# Reshaping a minibinder for a restriction enzyme domain, swap by swap

The surface covered by this minibinder was a patchwork of loops, short helical stretches and strands. It offered prolines, leucines and aromatic rings, interspersed with polar side chains and an arginine. It belongs to the target, a Type I restriction enzyme R protein N-terminal domain-containing protein from Chlamydiia.

Target sequence: MIRQSLLSLMVNRLGYPLETLVVERGLDQMPHLNLNSRQIPSRRADIVCFAKGIHPKHSLYPLLLIECKSVKLDAKAKNQVIGYNRYLQSLFISLANAEGVQTGRFNPSMNGYEFINGLPRYADLVNSCLF

Starting binder, 76 residues: SEEEIVEEFAREWRELWRELRRKVRKARRLAREGEISEAEARAMMRDLFKEYKEKFFEAHEKFFKELIEEEEAEAQ

Predicted starting complex, target first:
């Protein structure tokens, strides 16, 4: 399974602490959110990495949202994940399929998300999350 | 509109960055002029980065909240 292989890579090779990773969690179960019952997407997030100590008030904050896709990682797939991230408010997002991973962040200077190939190491994301 | 929300966020982000840079430069100048020690300047800069980390997160969260509110308003 793409998701299970990715979790193994994250923990064993990319330095993601196992305790930071949650799987198949809905927006109503995210500790940093206080969502009302209005139009909340019902879809569960595939993988979320909650980093400790990056947020001044929340002890855990989503550093990375990863969505596993069975399709090409095109603009349509990216826009679906970007739309979901408006509610989750993760600092980074990744899309993964059988061929690879792309990772993005919102860049205010470009008025949009910028994507790179690959999945960064945990420490690199933590060190670059605001600056 | 969404475009206005993005532009407001970009402007706020740039303003926070300029303020931080100005204050960091001041701390470095004071150390260079001998008014404070190098260790004191490093402590001042550490405190500035902590303060502005809070401000950056507040701007980031406000941005997403406004985007959600705009999306909900347009859906109605």
């Amino acid at each position: 399974m793409i998701r299970q292989s990715l979790l193994s890579l994250m923990v064993n090779r990319l330095g993601y602490p196992l305790e930071t990773l949650v799987v198949e969690r809905g927006l109503d179960q995210m500790p940093h959110l206080n969502l009302n019952s209005r139009q909340i997407p019902s879809r569960r997030a595939d993988i979320v990495c909650f980093a400790k100590g990056i947020h001044p008030k929340h002890s855990l904050y989503p550093l990375l949202l990863i969505e596993c896709k069975s399709v090409k990682l095109d603009a349509k797939a990216k826009n679906q994940v970007i739309g979901y991230n408006r509610y989750l408010q993760s600092l980074f997002i990744s899309l993964a399929n059988a061929e690879g991973v792309q990772t993005g962040r919102f860049n205010p200077s470009m008025n949009g998300y910028e994507f790179i190939n690959g999945l960064p190491r945990y420490a690199d994301l933590v060190n670059s999350c605001l600056f | 509109s969404e475009e206005e929300i993005v532009e407001e966020f970009a402007r706020e982000w740039r303003e926070l960055w300029r303020e931080l840079r100005r204050k960091v430069r001041k701390a470095r100048r004071l150390a260079r002029e001998g008014e404070i020690s190098e260790a004191e300047a490093r402590a001042m800069m550490r405190d500035l980065f902590k303060e502005y980390k809070e401000k950056f997160f507040e701007a980031h969260e406000k941005f997403f909240k406004e985007l959600i509110e705009e999306e909900e308003a347009e859906a109605q």

Nothing here was measured at the bench: every structure and every change in binding was computed.

The binder met the target with two helices. Helix 1 ran past the target's Asn111, Phe106, Pro108 and Phe131. Helix 2 covered the target's Ile54 to Pro56 loop and continued over Leu91 to Arg86 and Tyr87. Each trial was built from, and compared with, the best design so far, called the parent sequence. Residues below belong to the binder unless assigned to the target.

## Trial 1: W13V + K53R

Trp13, in helix 1, rested against the target's Pro108 and Leu130. Lys53, in helix 2, hydrogen-bonded to the target backbone at Gly53 and Ile54. With both swapped, predicted affinity rose sharply, and the variant became the parent sequence.

Val13 kept only the contact with target Pro108, while Arg53 merely grazed the surface. Although Phe9, Phe56 and Phe57 lost some contact, Val6 and Ala10 now reached target Phe106, and Ala10 also met target Asn111. Removing the bulky tryptophan may have let helix 1 settle closer, but neither swap was tested alone.

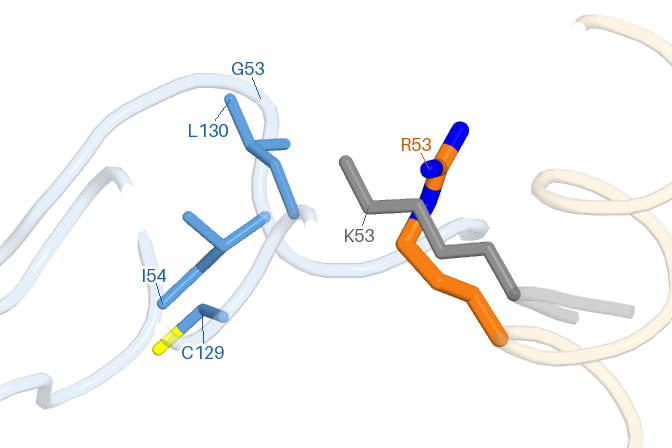
K53R beside target Gly53, Ile54, Cys129 and Leu130, with the old side chain in gray, the new one in orange and target residues in blue. Dashes in these pictures mark polar contacts in a single prediction; the discussion ignores those that don't recur across predictions.

## Trial 2: E7L + F57E

Glu7, in helix 1, only brushed target Asn111, whereas Phe57, in helix 2, nestled among the target's Ile54, His55, Pro56, Tyr61 and Leu91. The pair was predicted to be severely damaging.

The variant could not be placed on the target with confidence. The likelier cause was F57E, since a charged carboxylate is costly to bury among mostly nonpolar neighbours.

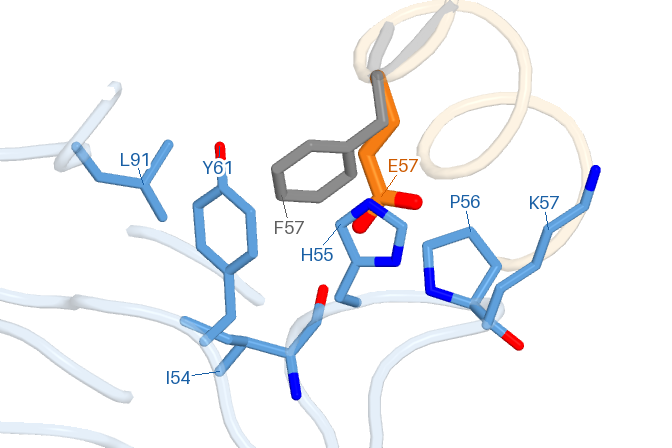
F57E overlaid on the parent's pose, with target Ile54, His55, Pro56, Lys57, Tyr61 and Leu91.

## Trial 3: E61N + E72G

Both swaps removed acidic side chains from helix 2, where Glu61 skimmed target Gln89 and Glu72 lay against target Gln39. The variant scored far below the parent sequence.

Asn61 made only glancing contacts and Gly72 made no lasting ones, although Arg53 picked up target Leu130. Glycine has no side chain to pack and tends to loosen helices, which could account for some of the loss.

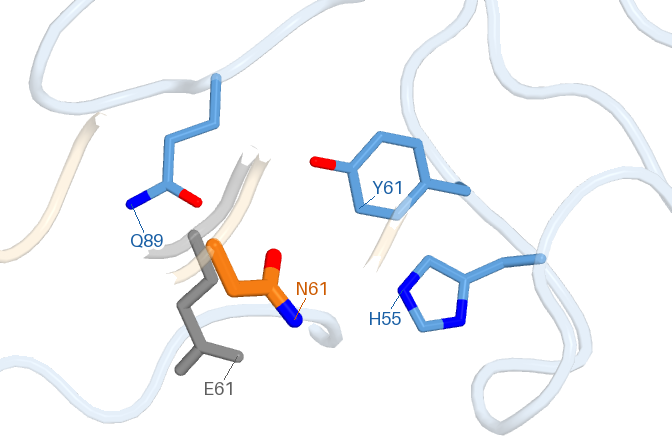
E61N with target His55, Tyr61 and Gln89.

## Trial 4: L20V + F64N

Leu20, in helix 1, had no stable contact in the parent sequence. Phe64, in helix 2, leaned on the target's Asn85, Arg86 and Gln89. This combination came out ahead in the prediction, and both swaps were carried forward.

Val20 now touched target Phe131, while Asn64 kept target Arg86 and Gln89 but let go of Asn85. The gain might reflect the added nonpolar contact, a better match between an amide and polar neighbours, or both.

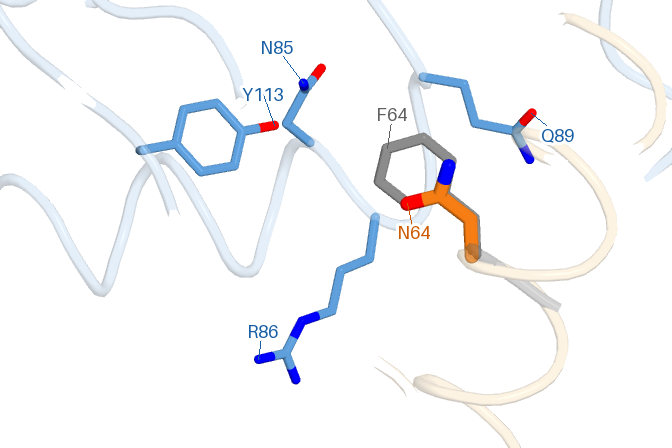
F64N with target Asn85, Arg86, Gln89 and Tyr113.

## Trial 5: R21Y + E71W

Two charged residues became aromatic. Arg21, in helix 1, had no consistent partner, and Glu71, in helix 2, lightly touched the target's Arg86 and Tyr87. The variant was predicted to bind much worse.

No reliable bound arrangement emerged. Losing a negative charge near target Arg86 may have hurt, though this trial alone could not separate the swaps.

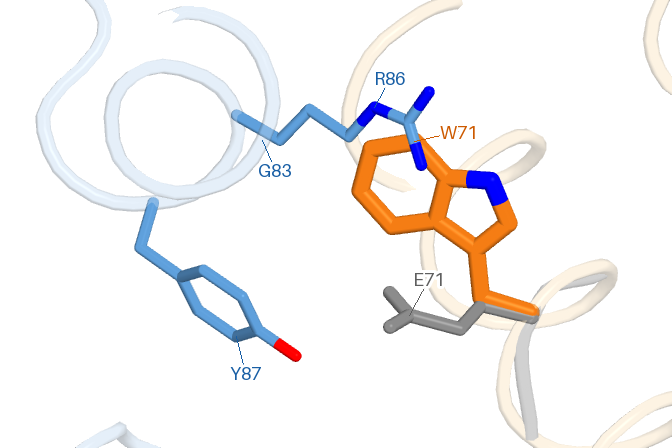
E71W overlaid on the parent's pose, with target Gly83, Arg86 and Tyr87.

## Trial 6: R14I + F49W

Arg14, in helix 1, lay along target Pro108 and hydrogen-bonded both to its backbone and to target Asn111. Phe49, in helix 2, sat against target Phe131. Predicted affinity fell steeply.

The modelled complex was too uncertain to read. Isoleucine cannot supply arginine's side-chain hydrogen bonds, and tryptophan may have been too large for the space beside target Phe131. Either could have been responsible.

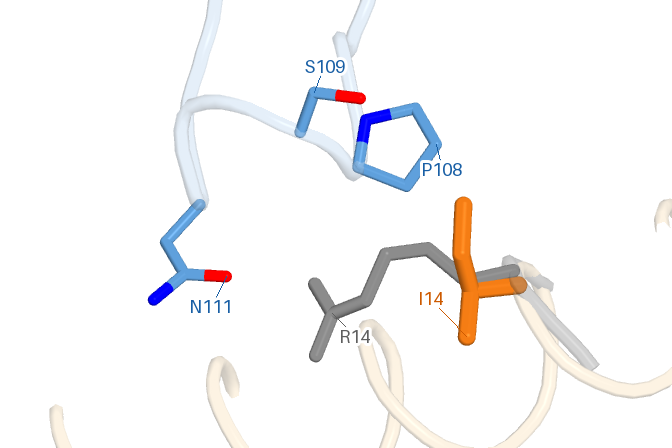
R14I overlaid on the parent's pose, with target Pro108, Ser109 and Asn111.

## Trial 7: V6H + A10K

Val6 and Ala10 sat one turn apart on helix 1. Both contacted the target's Phe106 and Asn111, and Ala10 also met its Pro108. The variant came out far behind in the prediction.

It had no dependable placement on the target. Larger, more polar side chains probably did not fit where the helix approached so closely.

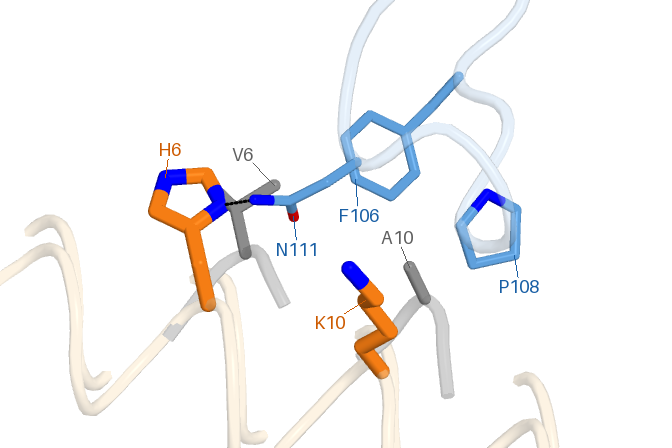
V6H + A10K with target Phe106, Pro108 and Asn111.

## Trial 8: A10T + E61K

Ala10, tucked against the target's Phe106, Pro108 and Asn111, became threonine. Glu61, at the fringe of target Gln89, had its charge reversed. Together the swaps scored far below the parent sequence.

The binder's position was again unresolved. Even threonine's small branch may have crowded position 10, but the charge reversal could also have contributed.

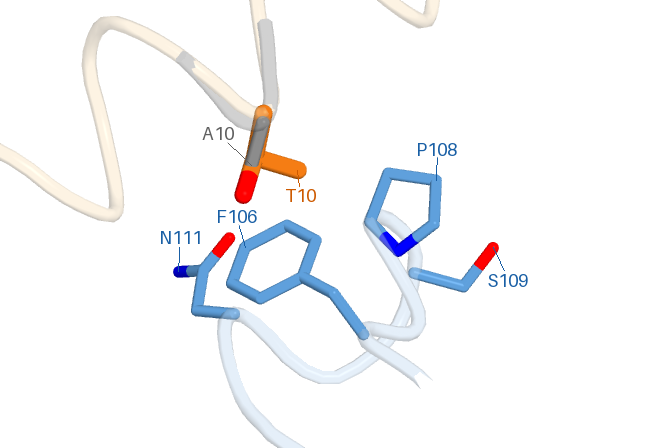
A10T overlaid on the parent's pose, with target Phe106, Pro108, Ser109 and Asn111.

## Trial 9: V6T

This lone swap replaced a methyl group with a hydroxyl on Val6, which touched the target's Phe106 and Asn111. It was predicted to be tolerated, with essentially no change, and the parent sequence kept its valine.

Thr6 held the same contacts. The two residues have nearly the same shape, suggesting that fit mattered more here than a strictly nonpolar surface.

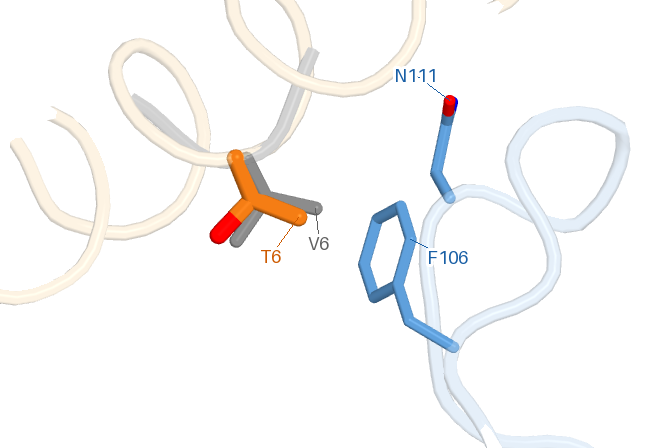
V6T with target Phe106 and Asn111.

## Trial 10: A10V + E72H

Ala10 occupied its niche by the target's Phe106, Pro108 and Asn111, while Glu72 by now only grazed target Gln39. Swapping them was predicted to be highly damaging.

Val10 kept alanine's partners, His72 met target Gln39 and hydrogen-bonded to target Tyr87, and Phe63 reached target Phe106. However, Val6 lost target Phe106, and Arg14 lost both its packing and its backbone hydrogen bond with target Pro108. Valine may have acted as a wedge, keeping its own contacts while lifting its neighbours away.

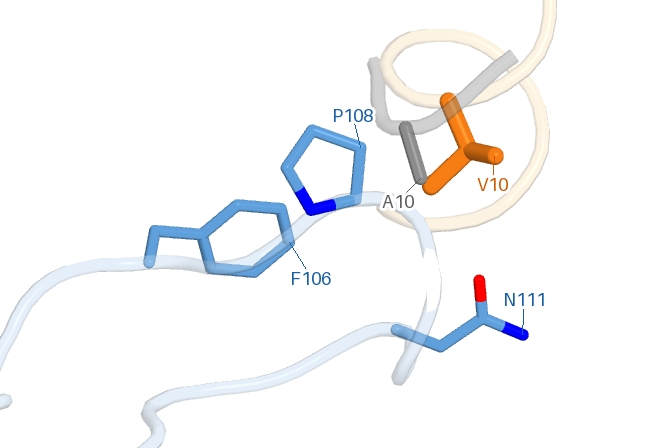
A10V with target Phe106, Pro108 and Asn111.

## Trial 11: R14Y + N64S

Arg14 supplied hydrogen bonds to the target's Pro108 backbone and Asn111, and Asn64 rested on the target's Arg86 and Gln89. With tyrosine and serine in their places, predicted affinity fell a long way.

There was no trustworthy complex to inspect. A rigid tyrosine probably could not reproduce arginine's bonding geometry, and serine may have been too short to reach asparagine's partners.

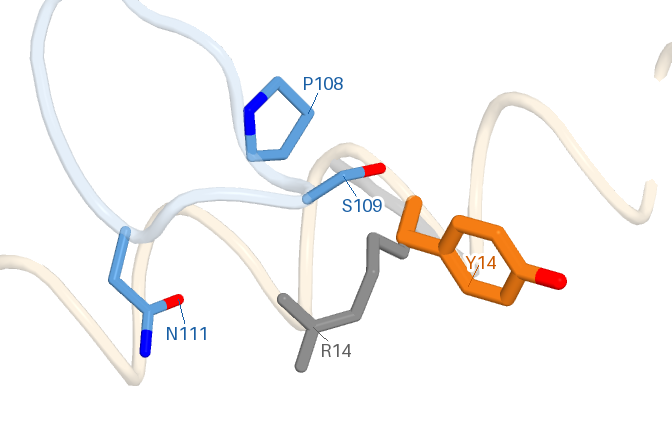
R14Y overlaid on the parent's pose, with target Pro108, Ser109 and Asn111.

## Trial 12: F57M + I68P

On helix 2, Phe57 filled the space between the target's Ile54 to Pro56 loop, Tyr61 and Leu91, while Ile68 lay against the target's Arg86 and Tyr87. The variant was predicted to bind far worse.

Its contacts could not be assigned reliably. Proline lacks the backbone NH needed for helical hydrogen bonding and may have distorted helix 2. Whether methionine alone could replace the aromatic ring remained open.

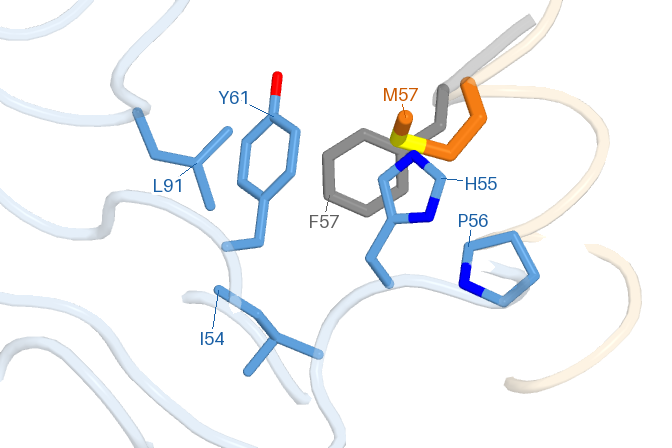
F57M overlaid on the parent's pose, with target Ile54, His55, Pro56, Tyr61 and Leu91.

## Trial 13: R21Y

Arg21, still without a regular target contact, was changed to tyrosine by itself. The swap was predicted to be advantageous and joined the parent sequence.

Tyr21 settled against target Phe131, plausibly extending the nonpolar cluster around that ring. On helix 2, Tyr52 and Arg53 gained contact with target Leu130, and Tyr52 hydrogen-bonded to its backbone. Because trial 5 began from the same parent, this result also pointed to E71W as the source of that earlier loss.

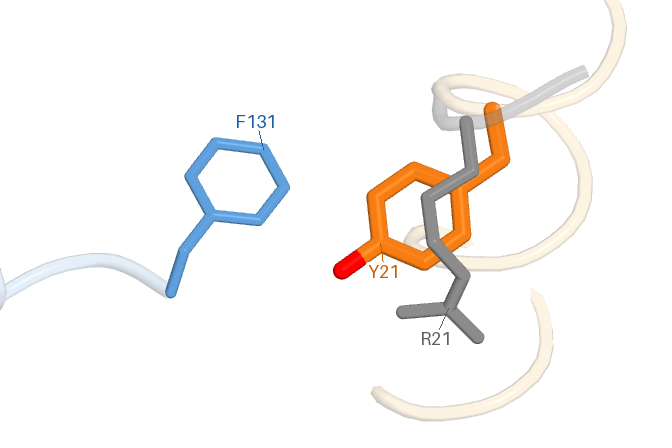
R21Y with target Phe131.

## Trial 14: A10F + E72N

A phenyl ring was added to Ala10, which faced the target's Phe106, Pro108 and Asn111. Glu72, in faint contact with target Gln39, became asparagine. The result scored far below the new parent sequence.

No convincing binding position was found. Crowding at position 10 would fit the results with lysine, threonine and valine too, although each was accompanied by another swap.

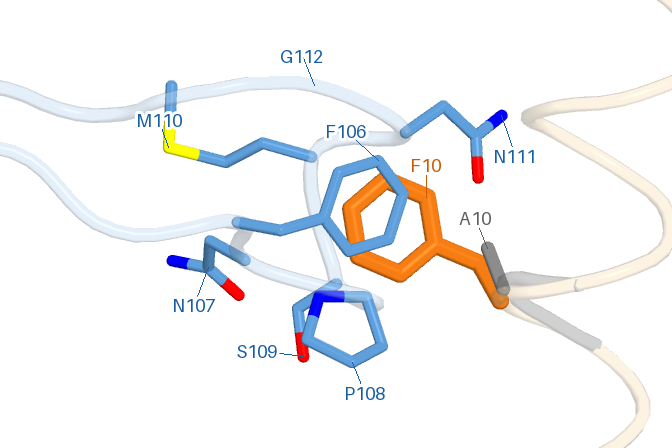
A10F overlaid on the parent's pose, with target residues Phe106 through Gly112.

## Trial 15: V13Y + W17I

These swaps moved aromatic bulk one turn along helix 1. Val13 touched target Pro108, and Trp17 spanned the target's Pro108 and Phe131. Predicted affinity stayed about level, so the parent sequence was retained.

Tyr13 reached target Phe106 as well as Pro108, Ile17 kept only target Phe131, and Tyr52 lost its hold on target Leu130. Gains and losses may have cancelled. Position 13 evidently could accept a large ring, at least with a smaller residue at 17.

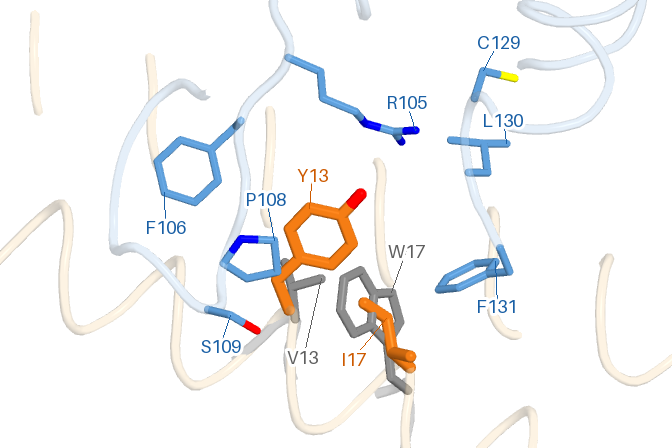
V13Y + W17I with target residues including Phe106, Pro108, Leu130 and Phe131.

## Trial 16: F9W

Phe9, in helix 1, lay against the aromatic target residue Phe106. Enlarging it to tryptophan left the variant far behind in the prediction.

The loss belonged to this swap alone, but the complex was too uncertain to show why. The wider indole ring may not have fitted the available space.

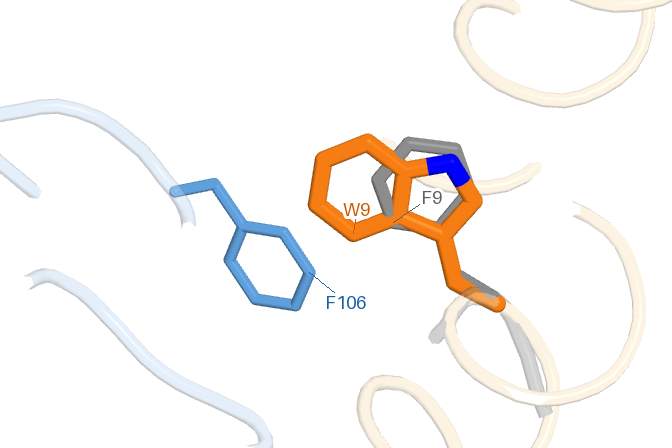
F9W overlaid on the parent's pose, with target Phe106.

## Trial 17: W17I + L67W

Trp17 bridged the target's Pro108 and Phe131, and Leu67, in helix 2, rested on target Arg86. This pair was predicted to be strongly damaging and was not kept.

Ile17 only skimmed target Pro108, Trp67 found no new partner, and Tyr52 and Arg53 both lost target Leu130. W17I had been tolerated alongside V13Y, so either that tyrosine had compensated for the missing bulk or L67W carried a cost of its own.

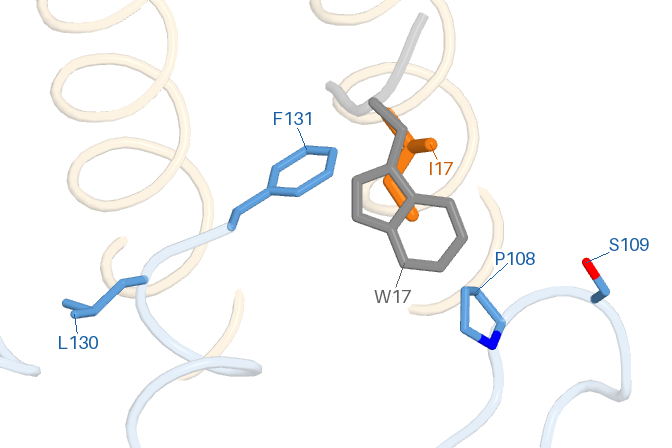
W17I with target Pro108, Ser109, Leu130 and Phe131.

## The final design

The best design came from trial 13 and carried W13V + L20V + R21Y + K53R + F64N. It was predicted to bind far better than the starting binder, and its interface was modelled with confidence.

Final sequence: SEEEIVEEFAREVRELWREVYRKVRKARRLAREGEISEAEARAMMRDLFKEYREKFFEAHEKFNKELIEEEEAEAQ

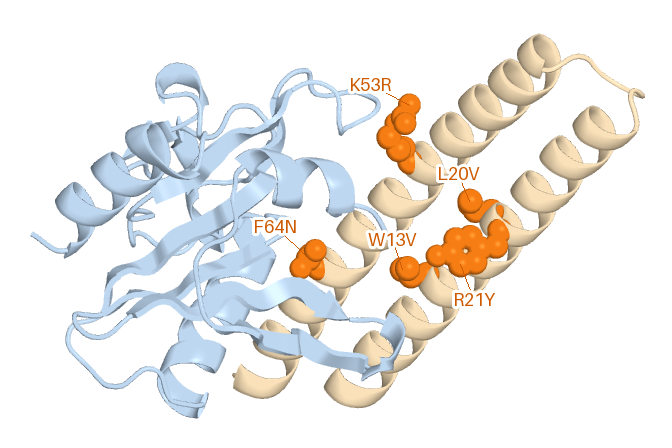
The whole final complex, with the target in pale blue, the binder in pale orange and side chains that differ from the start as orange spheres.

## What this target wants from a binder

Against the target's Phe106, Pro108 and Asn111, the predictions favored a closely fitting helix: valine or threonine at binder position 6, phenylalanine at 9, alanine at 10 and a hydrogen-bonding arginine at 14. Positions 13 and 17 did best with one aromatic and one smaller branched residue, in either order.

Around the target's Leu130 and Phe131, they favored a largely nonpolar cradle of Trp17, Val20, Tyr21, Phe49 and Tyr52, with Phe57 covering the target's Ile54 to Pro56 loop. Near target Arg86, the preferred design mixed polar Asn64 and nonpolar Leu67 and Ile68 with salt bridges from Glu2 and Glu71.

The clearest things to avoid were tryptophan at 9 or 71. Paired swaps also argued, less directly, against anything larger than alanine at 10, replacing Arg14, putting a charge at 57, or introducing proline or glycine into helix 2.